Q: The target is UPF0213 protein VNG_2274C.

Target sequence: MHHVYVIECSDGTYYTGYTTDVQRRVAEHNAGDGAKYTRGRTPVTLRHTESFDSKSEAMRREYRIKQLSRAQKEALF

Starting antibody Fv: VH: QVQLVESGGGLVKPGGSLRLSCVSSGFTLSKSEISWVRQAPGGGLEWVANIEVKVNFTYYVDSVKGRFTSSRDNTKNSLFLQLNSLRAEDTGIYYCTRSYGDDFNWGQGTLVTVSS VL: DVVLTQSPLSLPVILGQPASISCRSSQSLVLSDGDIFLNWFQQRPGQSPRRLIYKASNLDSGVPERFSGSGSGTDFTLEISRVEAEDVGIYYCMQDLFQLYTFGQGTKVEIK

Predicted structure:
């Protein structure tokens, strides 16, 4: 199962990512082992997830969510 | 067998309203990406709305924002497009489309004519 | 919005000869995993459109092998190796990476 997620960083910014395990990935972010962007912006809080049968569909959705404005992302929550 | 059938087109005066329906079979509506495309007489294809069914989020072409609203009823396998404040330039054939994985399907279209 | 520009817009063809249509995108349509989100559609006179090619180069089910697609990034081509009478119609490229999706202007293919 493939997941797209949106987390809120400690500075109030949002980060969008892809994973096969949302709980593990959030823990990696909070441990400083996540993305470059989220290092120094922990703790992070999960705000949104979407699940997909294929990696290709999940990655397209991740890319599209990254293109949304802040207000548009907040509409997903 | 995937099928999409549009209905609800017709002749209306400018400023009028229509409600288009897209009835589907042979797939799970809640998992599919559904959209509306229109084609003016003698014209090209134009996307009107893309609907992210999983999160009930719809993108519209700028010329219809605030006038057109999409909705769905998963229990009836139906997608709807409410067309308000219609203008002559909204005249055309309206198609619904479905995308899921590598599959893509068109309906046969319903004609909307906006004329005095 | 992503703009797709087709060339030519009118393409008179001779039966049995090759034909080629190009599509240029204002933005890259390729993701990091190599997937490409450029499609080709055919609309025969009086019919609904149908998809010919997805992900730049994959033939859709039931599409004759004389059709092929190529390209990546921003530049894409649809080719018909030997044009047949049934190929008359309007051909559109379409991107489905960025919402709202967009079509090219269309290329009208007609027999000389």
């Amino acid at each position: 199962m493939h997941h797209v997620y949106v987390i809120e960083c400690s500075d109030g910014t949002y980060y969008t990512g892809y994973t096969t395990d949302v709980q593990r990935r959030v823990a990696e972010h909070n441990a400083g082992d996540g993305a470059k962007y989220t290092r120094g912006r922990t703790p992070v809080t999960l705000r949104h997830t979407e699940s997909f049968d294929s990696k290709s569909e999940a990655m397209r959705r991740e890319y599209r969510i990254k293109q949304l404005s802040r207000a548009q992302k907040e509409a997903l929550f | 067998q995937v099928q999409l059938v549009e209905s609800g087109g017709g002749l209306v005066k400018p400023g009028g309203s229509l409600r288009l329906s897209c009835v589907s079979s042979g797939f799970t509506l809640s998992k599919s990406e559904i959209s509306w495309v229109r084609q003016a007489p003698g014209g090209g294809l134009e996307w009107v709305a893309n609907i992210e069914v999983k999160v009930n989020f719809t993108y519209y072409v700028d010329s219809v924002k605030g006038r057109f609203t999409s909705s769905r009823d998963n229990t009836k396998n139906s997608l709807f497009l409410q067309l308000n404040s219609l203008r002559a330039e909204d005249t055309g054939i309206y198609y619904c489309t479905r995308s899921y994985g590598d599959d893509f399907n068109w309906g046969q279209g319903t004609l909307v004519t906006v004329s005095s | 919005d992503v703009v797709l520009t087709q060339s030519p817009l009118s393409l008179p063809v001779i039966l049995g000869q090759p034909a080629s249509i190009s599509c240029r995108s204002s933005q890259s349509l390729v993701l990091s995993d190599g997937d490409i989100f450029l499609n080709w559609f055919q609309q025969r006179p009086g019919q609904s459109p149908r998809r010919l090619i997805y992900k730049a180069s994959n033939l859709d089910s039931g599409v004759p092998e004389r059709f092929s697609g190529s390209g990546s990034g921003t530049d894409f081509t649809l080719e018909i190796s030997r044009v047949e009478a049934e190929d008359v119609g309007i051909y559109y490229c379409m991107q489905d990476l960025f919402q709202l999706y967009t079509f090219g202007q269309g290329t009208k293919v007609e027999i000389k």

A: All structures here are models, and every statement about binding is a prediction drawn from the modelled interface, not a measurement.

Q: With each chain numbered sequentially, the first trial changes heavy glycine 101 to arginine in CDR-H3. The glycine's backbone hydrogen-bonds to target Glu57. What happens?

A: Predicted affinity decreases, and the starting design remains the template. The complex cannot be modelled reliably, so the cause is unclear.

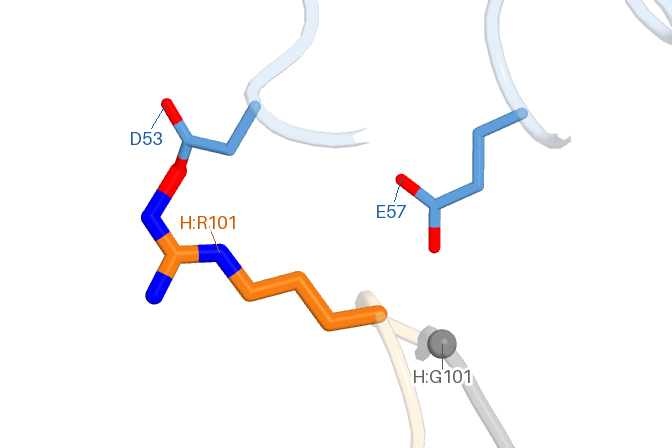
Heavy glycine 101 to arginine near target Asp53 and Glu57, with the old residue gray, the new one orange and the target's residues blue. In every panel, a dashed line is a polar contact in that particular model; only those that persist from model to model count as bonds in the text.

Q: And heavy glycine 101 to isoleucine, at that same contact with target Glu57?

A: This is predicted to bind better and becomes the template. The isoleucine only grazes target Asp53 and Ser54. It may fill a little space or stiffen the loop, but such light contacts do not settle the reason.

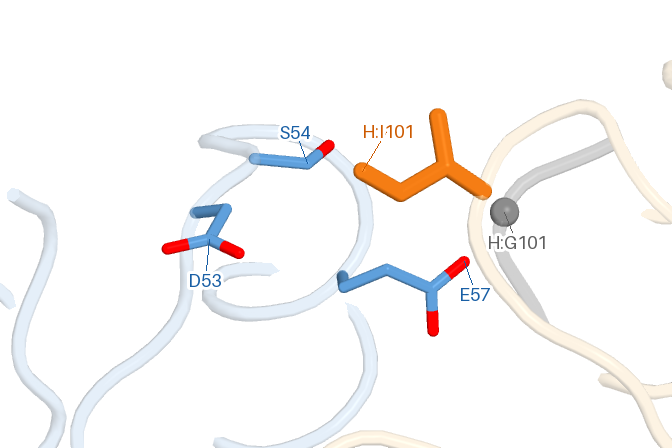
Heavy glycine 101 to isoleucine, with target Asp53, Ser54 and Glu57.

Q: Light Gln99, in CDR-L3, rests against target Arg64. What about glutamine 99 to phenylalanine?

A: The predicted effect is strongly negative, so the glutamine stays. No dependable binding arrangement emerges. Possibly a rigid ring cannot fit beside the arginine as a flexible, polar side chain does.

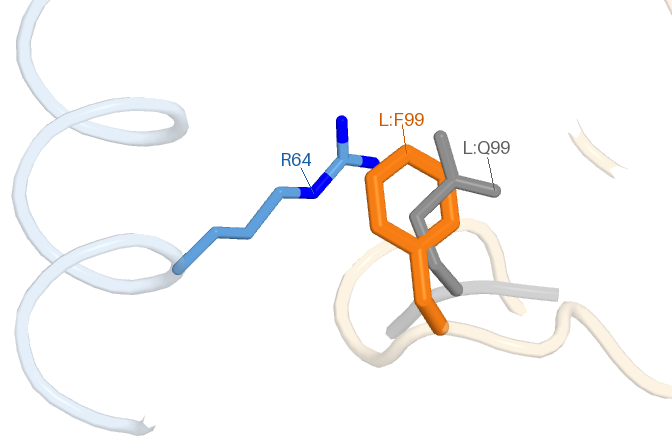
Light glutamine 99 to phenylalanine, with target Arg64.

Q: Its neighbour, light Leu100, has no lasting contact with the target. How does leucine 100 to glutamate fare?

A: Predicted affinity increases, and the edit joins the template. The glutamate makes no lasting contact either, but its surroundings shift. Heavy Glu52 meets target Arg61, heavy Lys54 meets target Phe52, and the backbone of light Phe98 hydrogen-bonds to target Arg64, while light Tyr101 loses its hold on that arginine. The benefit looks indirect, perhaps from loop shape or from negative charge near an arginine-rich helix.

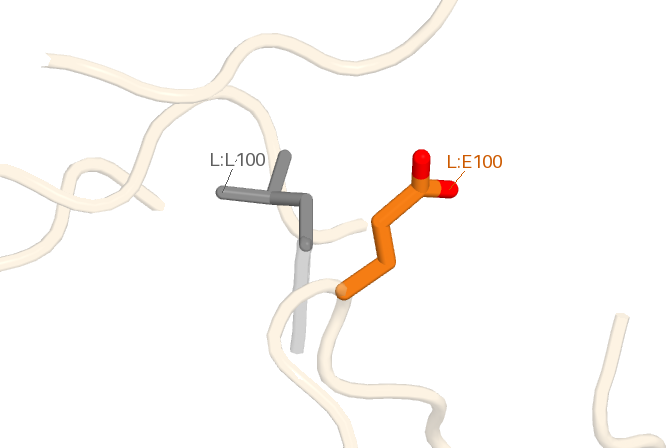
Light leucine 100 to glutamate, with no target residue near enough to draw.

Q: In the current template, the backbone of heavy Ile101 hydrogen-bonds to target Glu57. What does isoleucine 101 to tryptophan do?

A: It is expected to hurt, and isoleucine is kept. The tryptophan lies against target Asp53 without the backbone bond. Heavy Tyr59 reaches target Leu68, but heavy Lys54 leaves target Phe52. The large ring probably displaces the loop.

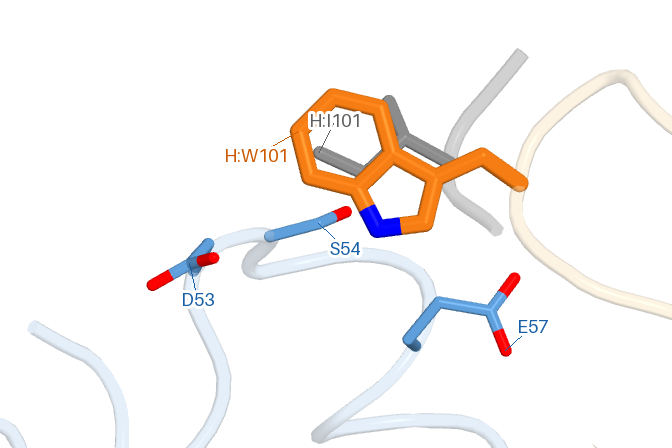
Heavy isoleucine 101 to tryptophan, with target Asp53, Ser54 and Glu57.

Q: The next trial combines heavy lysine 54 to alanine with light aspartate 33 to threonine, leucine 97 to glutamine and glutamine 99 to tyrosine. Heavy Lys54, in CDR-H2, touches target Phe52, and light Asp33, in CDR-L1, brushes target Met59. In CDR-L3, Leu97 contacts target Tyr63 and bonds through its backbone to target Arg64, which light Gln99 also touches. What results?

A: The design is predicted to bind far worse, and the template stands. There is no trustworthy model of the complex. Another ring at light 99 is a suspect, given the phenylalanine result, but no single edit can be blamed.

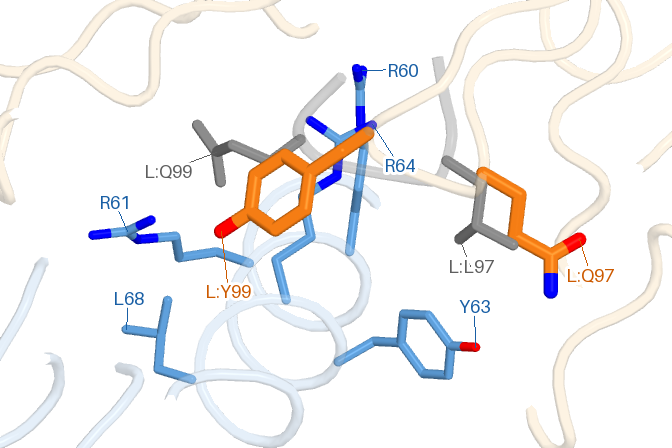
Light glutamine 99 to tyrosine and leucine 97 to glutamine, with target Arg60, Arg61, Tyr63, Arg64 and Leu68.

Q: What about light leucine 97 to valine alone, where the leucine meets target Tyr63 and Arg64?

A: Predicted affinity is about the same, so leucine stays. Valine keeps both the packing and the backbone bond, although contacts with target Glu50, Met59 and Arg61 lapse elsewhere. A smaller hydrophobic side chain seems sufficient here.

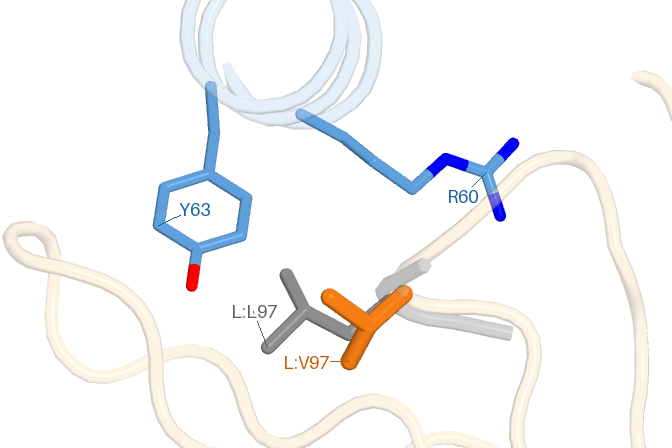
Light leucine 97 to valine, with target Arg60 and Tyr63.

Q: Light Tyr101, in CDR-L3, now only skims target Arg64. Does tyrosine 101 to histidine matter?

A: The predicted effect is neutral, and the template is unchanged. Histidine skims the same arginine, while heavy Glu52 gains a salt bridge to it. This position apparently contributes little directly.

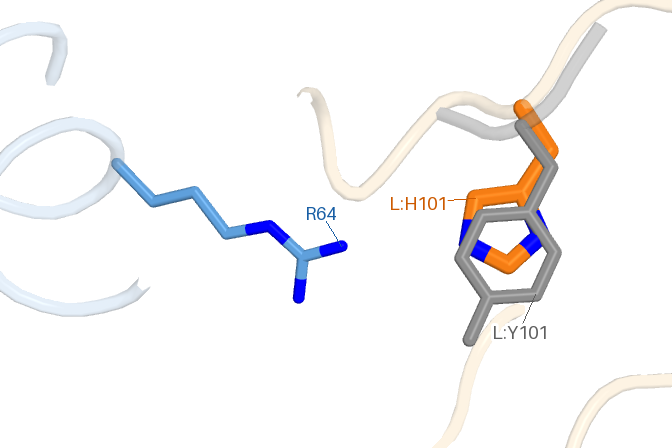
Light tyrosine 101 to histidine, with target Arg64.

Q: Light Leu31, in CDR-L1, sits against Met59, Arg60 and Tyr63 on a target helix. What follows from leucine 31 to glutamate?

A: Predicted affinity decreases, and the edit is dropped. The antibody binds in a different orientation in the model, with the glutamate against target Lys66. A charged group is probably a poor partner for the methionine and tyrosine that the leucine covers.

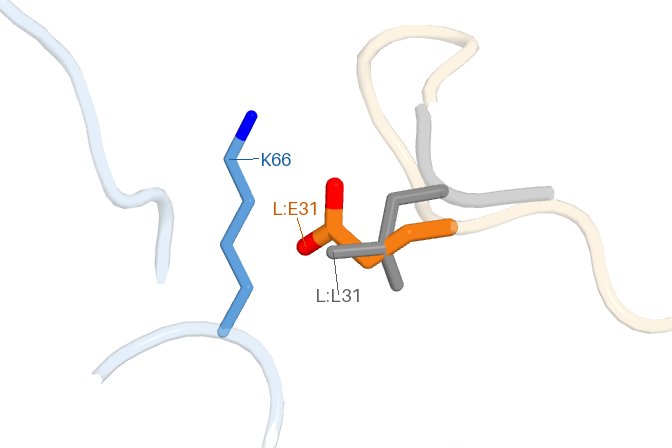
Light leucine 31 to glutamate near target Lys66, with the old binder laid onto the new pose.

Q: Nearby, light Asp33 has only a glancing contact with target Met59. How about aspartate 33 to leucine?

A: No real change is predicted, so aspartate remains. The leucine settles against target Lys55 and Met59, while heavy Val55 loses target Glu50. The added packing may be too peripheral to count.

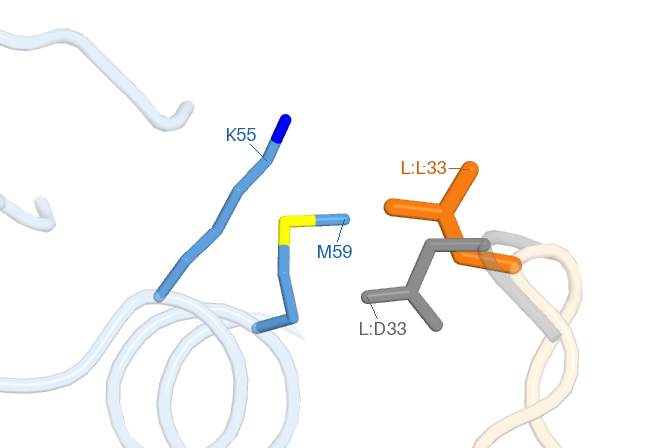
Light aspartate 33 to leucine, with target Lys55 and Met59.

Q: Back at light 31, against target Met59, Arg60 and Tyr63, what does leucine 31 to isoleucine do?

A: It is expected to help, and it is carried forward. Isoleucine keeps target Met59 and Tyr63 but not Arg60. Heavy Glu52 trades packing against target Arg61 for a salt bridge to Arg64. The patch seems to suit a hydrophobic residue, and the different branching may seat the antibody better.

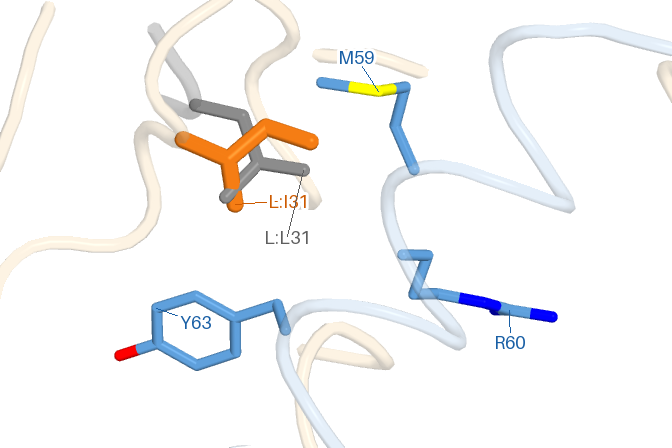
Light leucine 31 to isoleucine, with target Met59, Arg60 and Tyr63.

Q: Now take heavy lysine 31 to tryptophan and tyrosine 59 to phenylalanine, with light aspartate 35 to glutamate and leucine 97 to phenylalanine. Heavy Lys31, in CDR-H1, forms a salt bridge with target Asp53, and heavy Tyr59, in CDR-H2, grazes target Arg61 and Leu68. Light Asp35, in CDR-L1, hydrogen-bonds to target Ser56, and light Leu97 meets target Tyr63 and Arg64. How does the set fare?

A: Predicted affinity decreases sharply, and none of it is kept. The new light residues preserve the old contacts and heavy Phe59 leans on target Leu68, but heavy Trp31 finds no steady partner. Salt bridges from heavy Glu33 to target Arg60 and from heavy Glu52 to target Arg64 also vanish, as does heavy Lys54's bond to the target Ser51 backbone. Lost charge pairing plausibly explains the drop, though the edits cannot be separated.

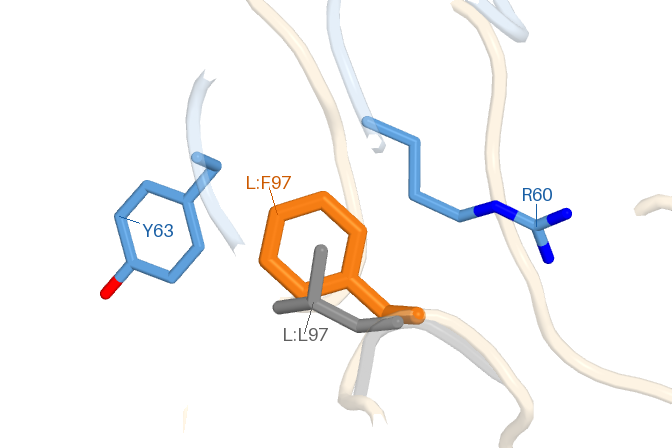
Light leucine 97 to phenylalanine, with target Arg60 and Tyr63.

Q: Light Phe98, in CDR-L3, lies against target Tyr63 and bonds through its backbone to target Arg64. What about phenylalanine 98 to arginine?

A: That design is predicted to bind much worse and is set aside. The arginine still touches target Tyr63, but the backbone bond is gone, and heavy Ile101 loses target Ser54 and Glu57. A positive charge beside target Arg64 is likely unwelcome.

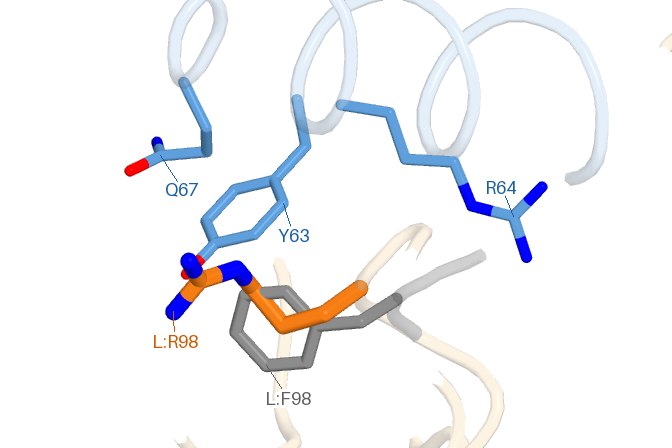
Light phenylalanine 98 to arginine, with target Tyr63, Arg64 and Gln67.

Q: Another trial joins heavy glutamate 52 to tyrosine and tyrosine 100 to leucine with light phenylalanine 98 to leucine and tyrosine 101 to leucine. Heavy Glu52, in CDR-H2, pairs with target Arg61 and Arg64 but sits near the like-charged target Glu50. Heavy Tyr100, in CDR-H3, hydrogen-bonds to target Asp53. Light Phe98 meets target Tyr63 and Arg64, and light Tyr101 skims that arginine. What is the outcome?

A: The predicted effect is positive, and all four edits enter the template. Heavy Tyr52 lies along target Arg61 and hydrogen-bonds to Arg64, heavy Leu100 rests on target Glu57, and both light leucines keep their predecessors' contacts. Heavy Phe57 gains target Leu76 and heavy Ile101 gains target Ser56, while heavy Lys54 and Val55 lose contacts and heavy Glu33 comes near target Glu57. Relieving the repulsion with target Glu50 while still engaging the arginines may help, but the credit belongs to the set.

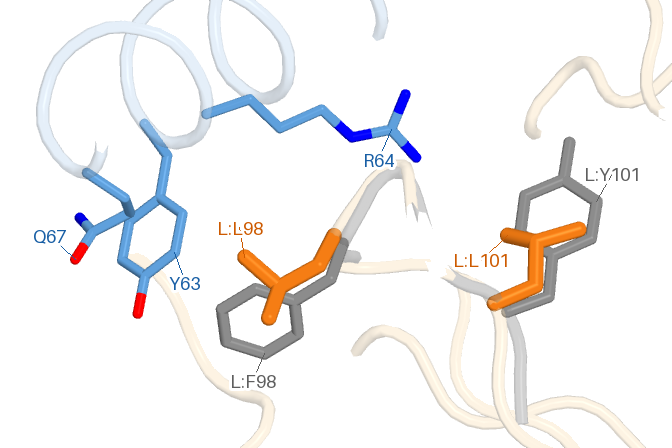
Light phenylalanine 98 to leucine and tyrosine 101 to leucine, with target Tyr63, Arg64 and Gln67.

Q: Light Leu97 still contacts target Tyr63 and Arg64. What does leucine 97 to isoleucine bring?

A: Predicted binding holds roughly level, and leucine is retained. Isoleucine makes the same contacts. Heavy Tyr52 shifts its hydrogen bond from target Arg64 to Glu50, heavy Lys54 regains target Ser51, and heavy Phe57 leaves target Leu76. As with valine, a similar aliphatic residue appears interchangeable.

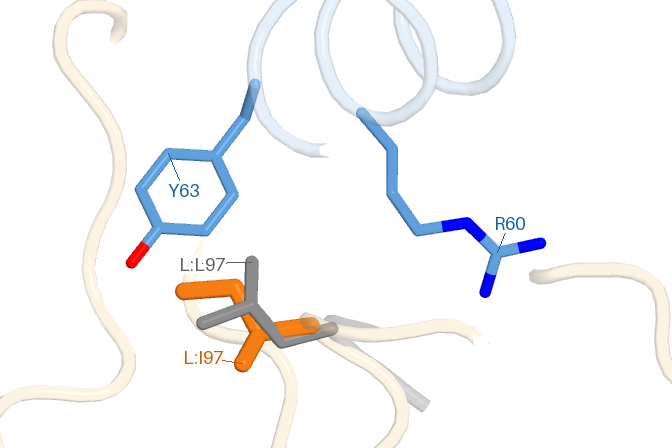
Light leucine 97 to isoleucine, with target Arg60 and Tyr63.

Q: Heavy Tyr59 now hydrogen-bonds to target Arg61. And tyrosine 59 to arginine?

A: The edit is expected to make little difference and is not adopted. The arginine merely brushes target Leu68. Heavy Tyr52 again turns from target Arg64 to Glu50, heavy Lys54 bonds to target Ser51, and heavy Glu33 moves away from target Glu57. The gains and losses may cancel.

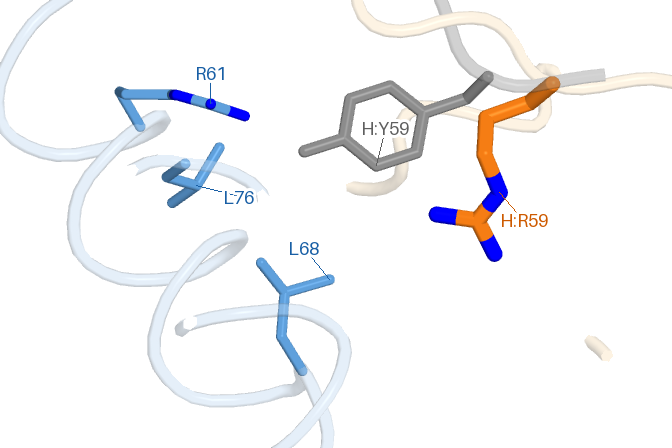
Heavy tyrosine 59 to arginine, with target Arg61, Leu68 and Leu76.

Q: Heavy Ile101 now nestles against target Ser56, Glu57 and Arg60, with its backbone bonded to Glu57. What about isoleucine 101 to aspartate?

A: Predicted affinity decreases, so isoleucine stays. Aspartate keeps the backbone bond but gives up the packing and puts a negative charge beside target Glu57, which together probably explain the loss. Light Gln99 gains a bond to target Arg61, but heavy Lys31 loses target Asp53 and heavy Leu100 loses target Glu57.

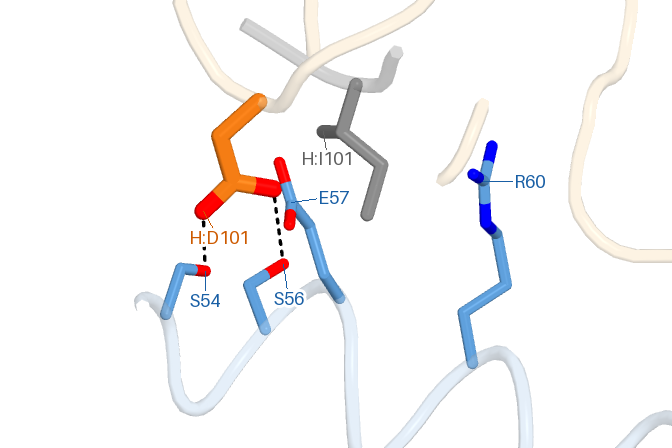
Heavy isoleucine 101 to aspartate, with target Ser54, Ser56, Glu57 and Arg60.

Q: Suppose heavy isoleucine 101 to aspartate, at that same site, comes with heavy glutamate 33 to aspartate, heavy serine 99 to glutamine and light aspartate 96 to alanine. Heavy Glu33, in CDR-H1, forms salt bridges with target Arg60 and Arg64, close to target Glu57. The backbone of heavy Ser99, in CDR-H3, bonds to target Arg60. Light Asp96, in CDR-L3, bonds to both arginines through its backbone and forms a salt bridge with Arg60. What then?

A: The predicted effect is strongly negative, and the template stays. The shorter heavy Asp33 has no steady contact, heavy Gln99 only grazes target Arg60, and light Ala96 keeps just the backbone bonds. Heavy Asp101 bonds to target Ser54 but still crowds Glu57. That edit is already predicted to hurt alone, and stripping the arginines of their acidic partners probably adds to the damage.

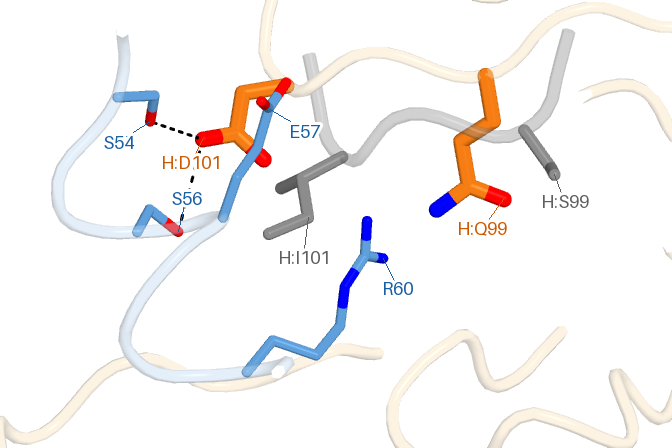
Heavy isoleucine 101 to aspartate and serine 99 to glutamine, with target Ser54, Ser56, Glu57 and Arg60.

Q: Which design is best overall?

A: The template with heavy Tyr52, Leu100 and Ile101 and light Ile31, Leu98, Glu100 and Leu101. It is predicted to bind far better than the start, with a confidently modelled interface.

Final sequence: VH: QVQLVESGGGLVKPGGSLRLSCVSSGFTLSKSEISWVRQAPGGGLEWVANIYVKVNFTYYVDSVKGRFTSSRDNTKNSLFLQLNSLRAEDTGIYYCTRSLIDDFNWGQGTLVTVSS VL: DVVLTQSPLSLPVILGQPASISCRSSQSLVISDGDIFLNWFQQRPGQSPRRLIYKASNLDSGVPERFSGSGSGTDFTLEISRVEAEDVGIYYCMQDLLQELTFGQGTKVEIK

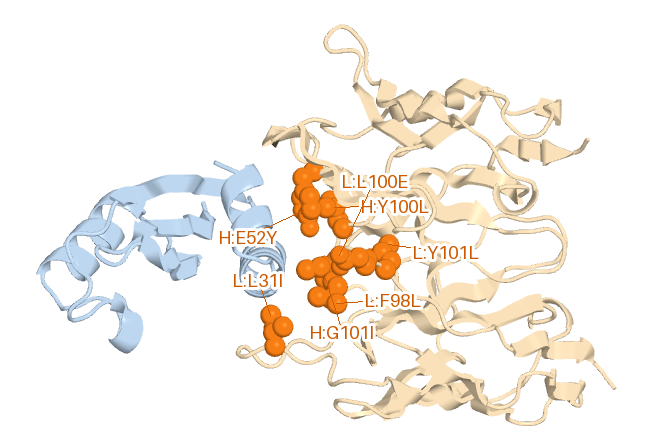
The final complex, with the target pale blue, the binder pale orange and the side chains that differ from the start as orange spheres.

Q: What does this target want from a binder?

A: The predictions favor a binder centred on the helix running through target Ser56 to Arg64. Its Arg60 and Arg64 take salt bridges from heavy Glu33 and light Asp96, plus backbone hydrogen bonds from CDR-L3, while heavy Tyr52 engages target Arg61 and Arg64. Target Met59 and Tyr63 suit hydrophobic side chains at light 31, 97 and 98, and a medium aliphatic residue does best among those tried at heavy 101. Around this core, heavy Lys31 pairs with target Asp53, heavy Phe57 covers target Ala75 and Leu76, and light Asp35 and Lys55 bond to target Ser56. Glutamate is favored over leucine at light 100, apparently indirectly.

The predictions disfavor charge or a large ring at heavy 101, glutamate at light 31, arginine at light 98 and an aromatic residue in place of light Gln99. They also argue against giving up the salt bridges to target Arg60, though that evidence comes only from combined edits.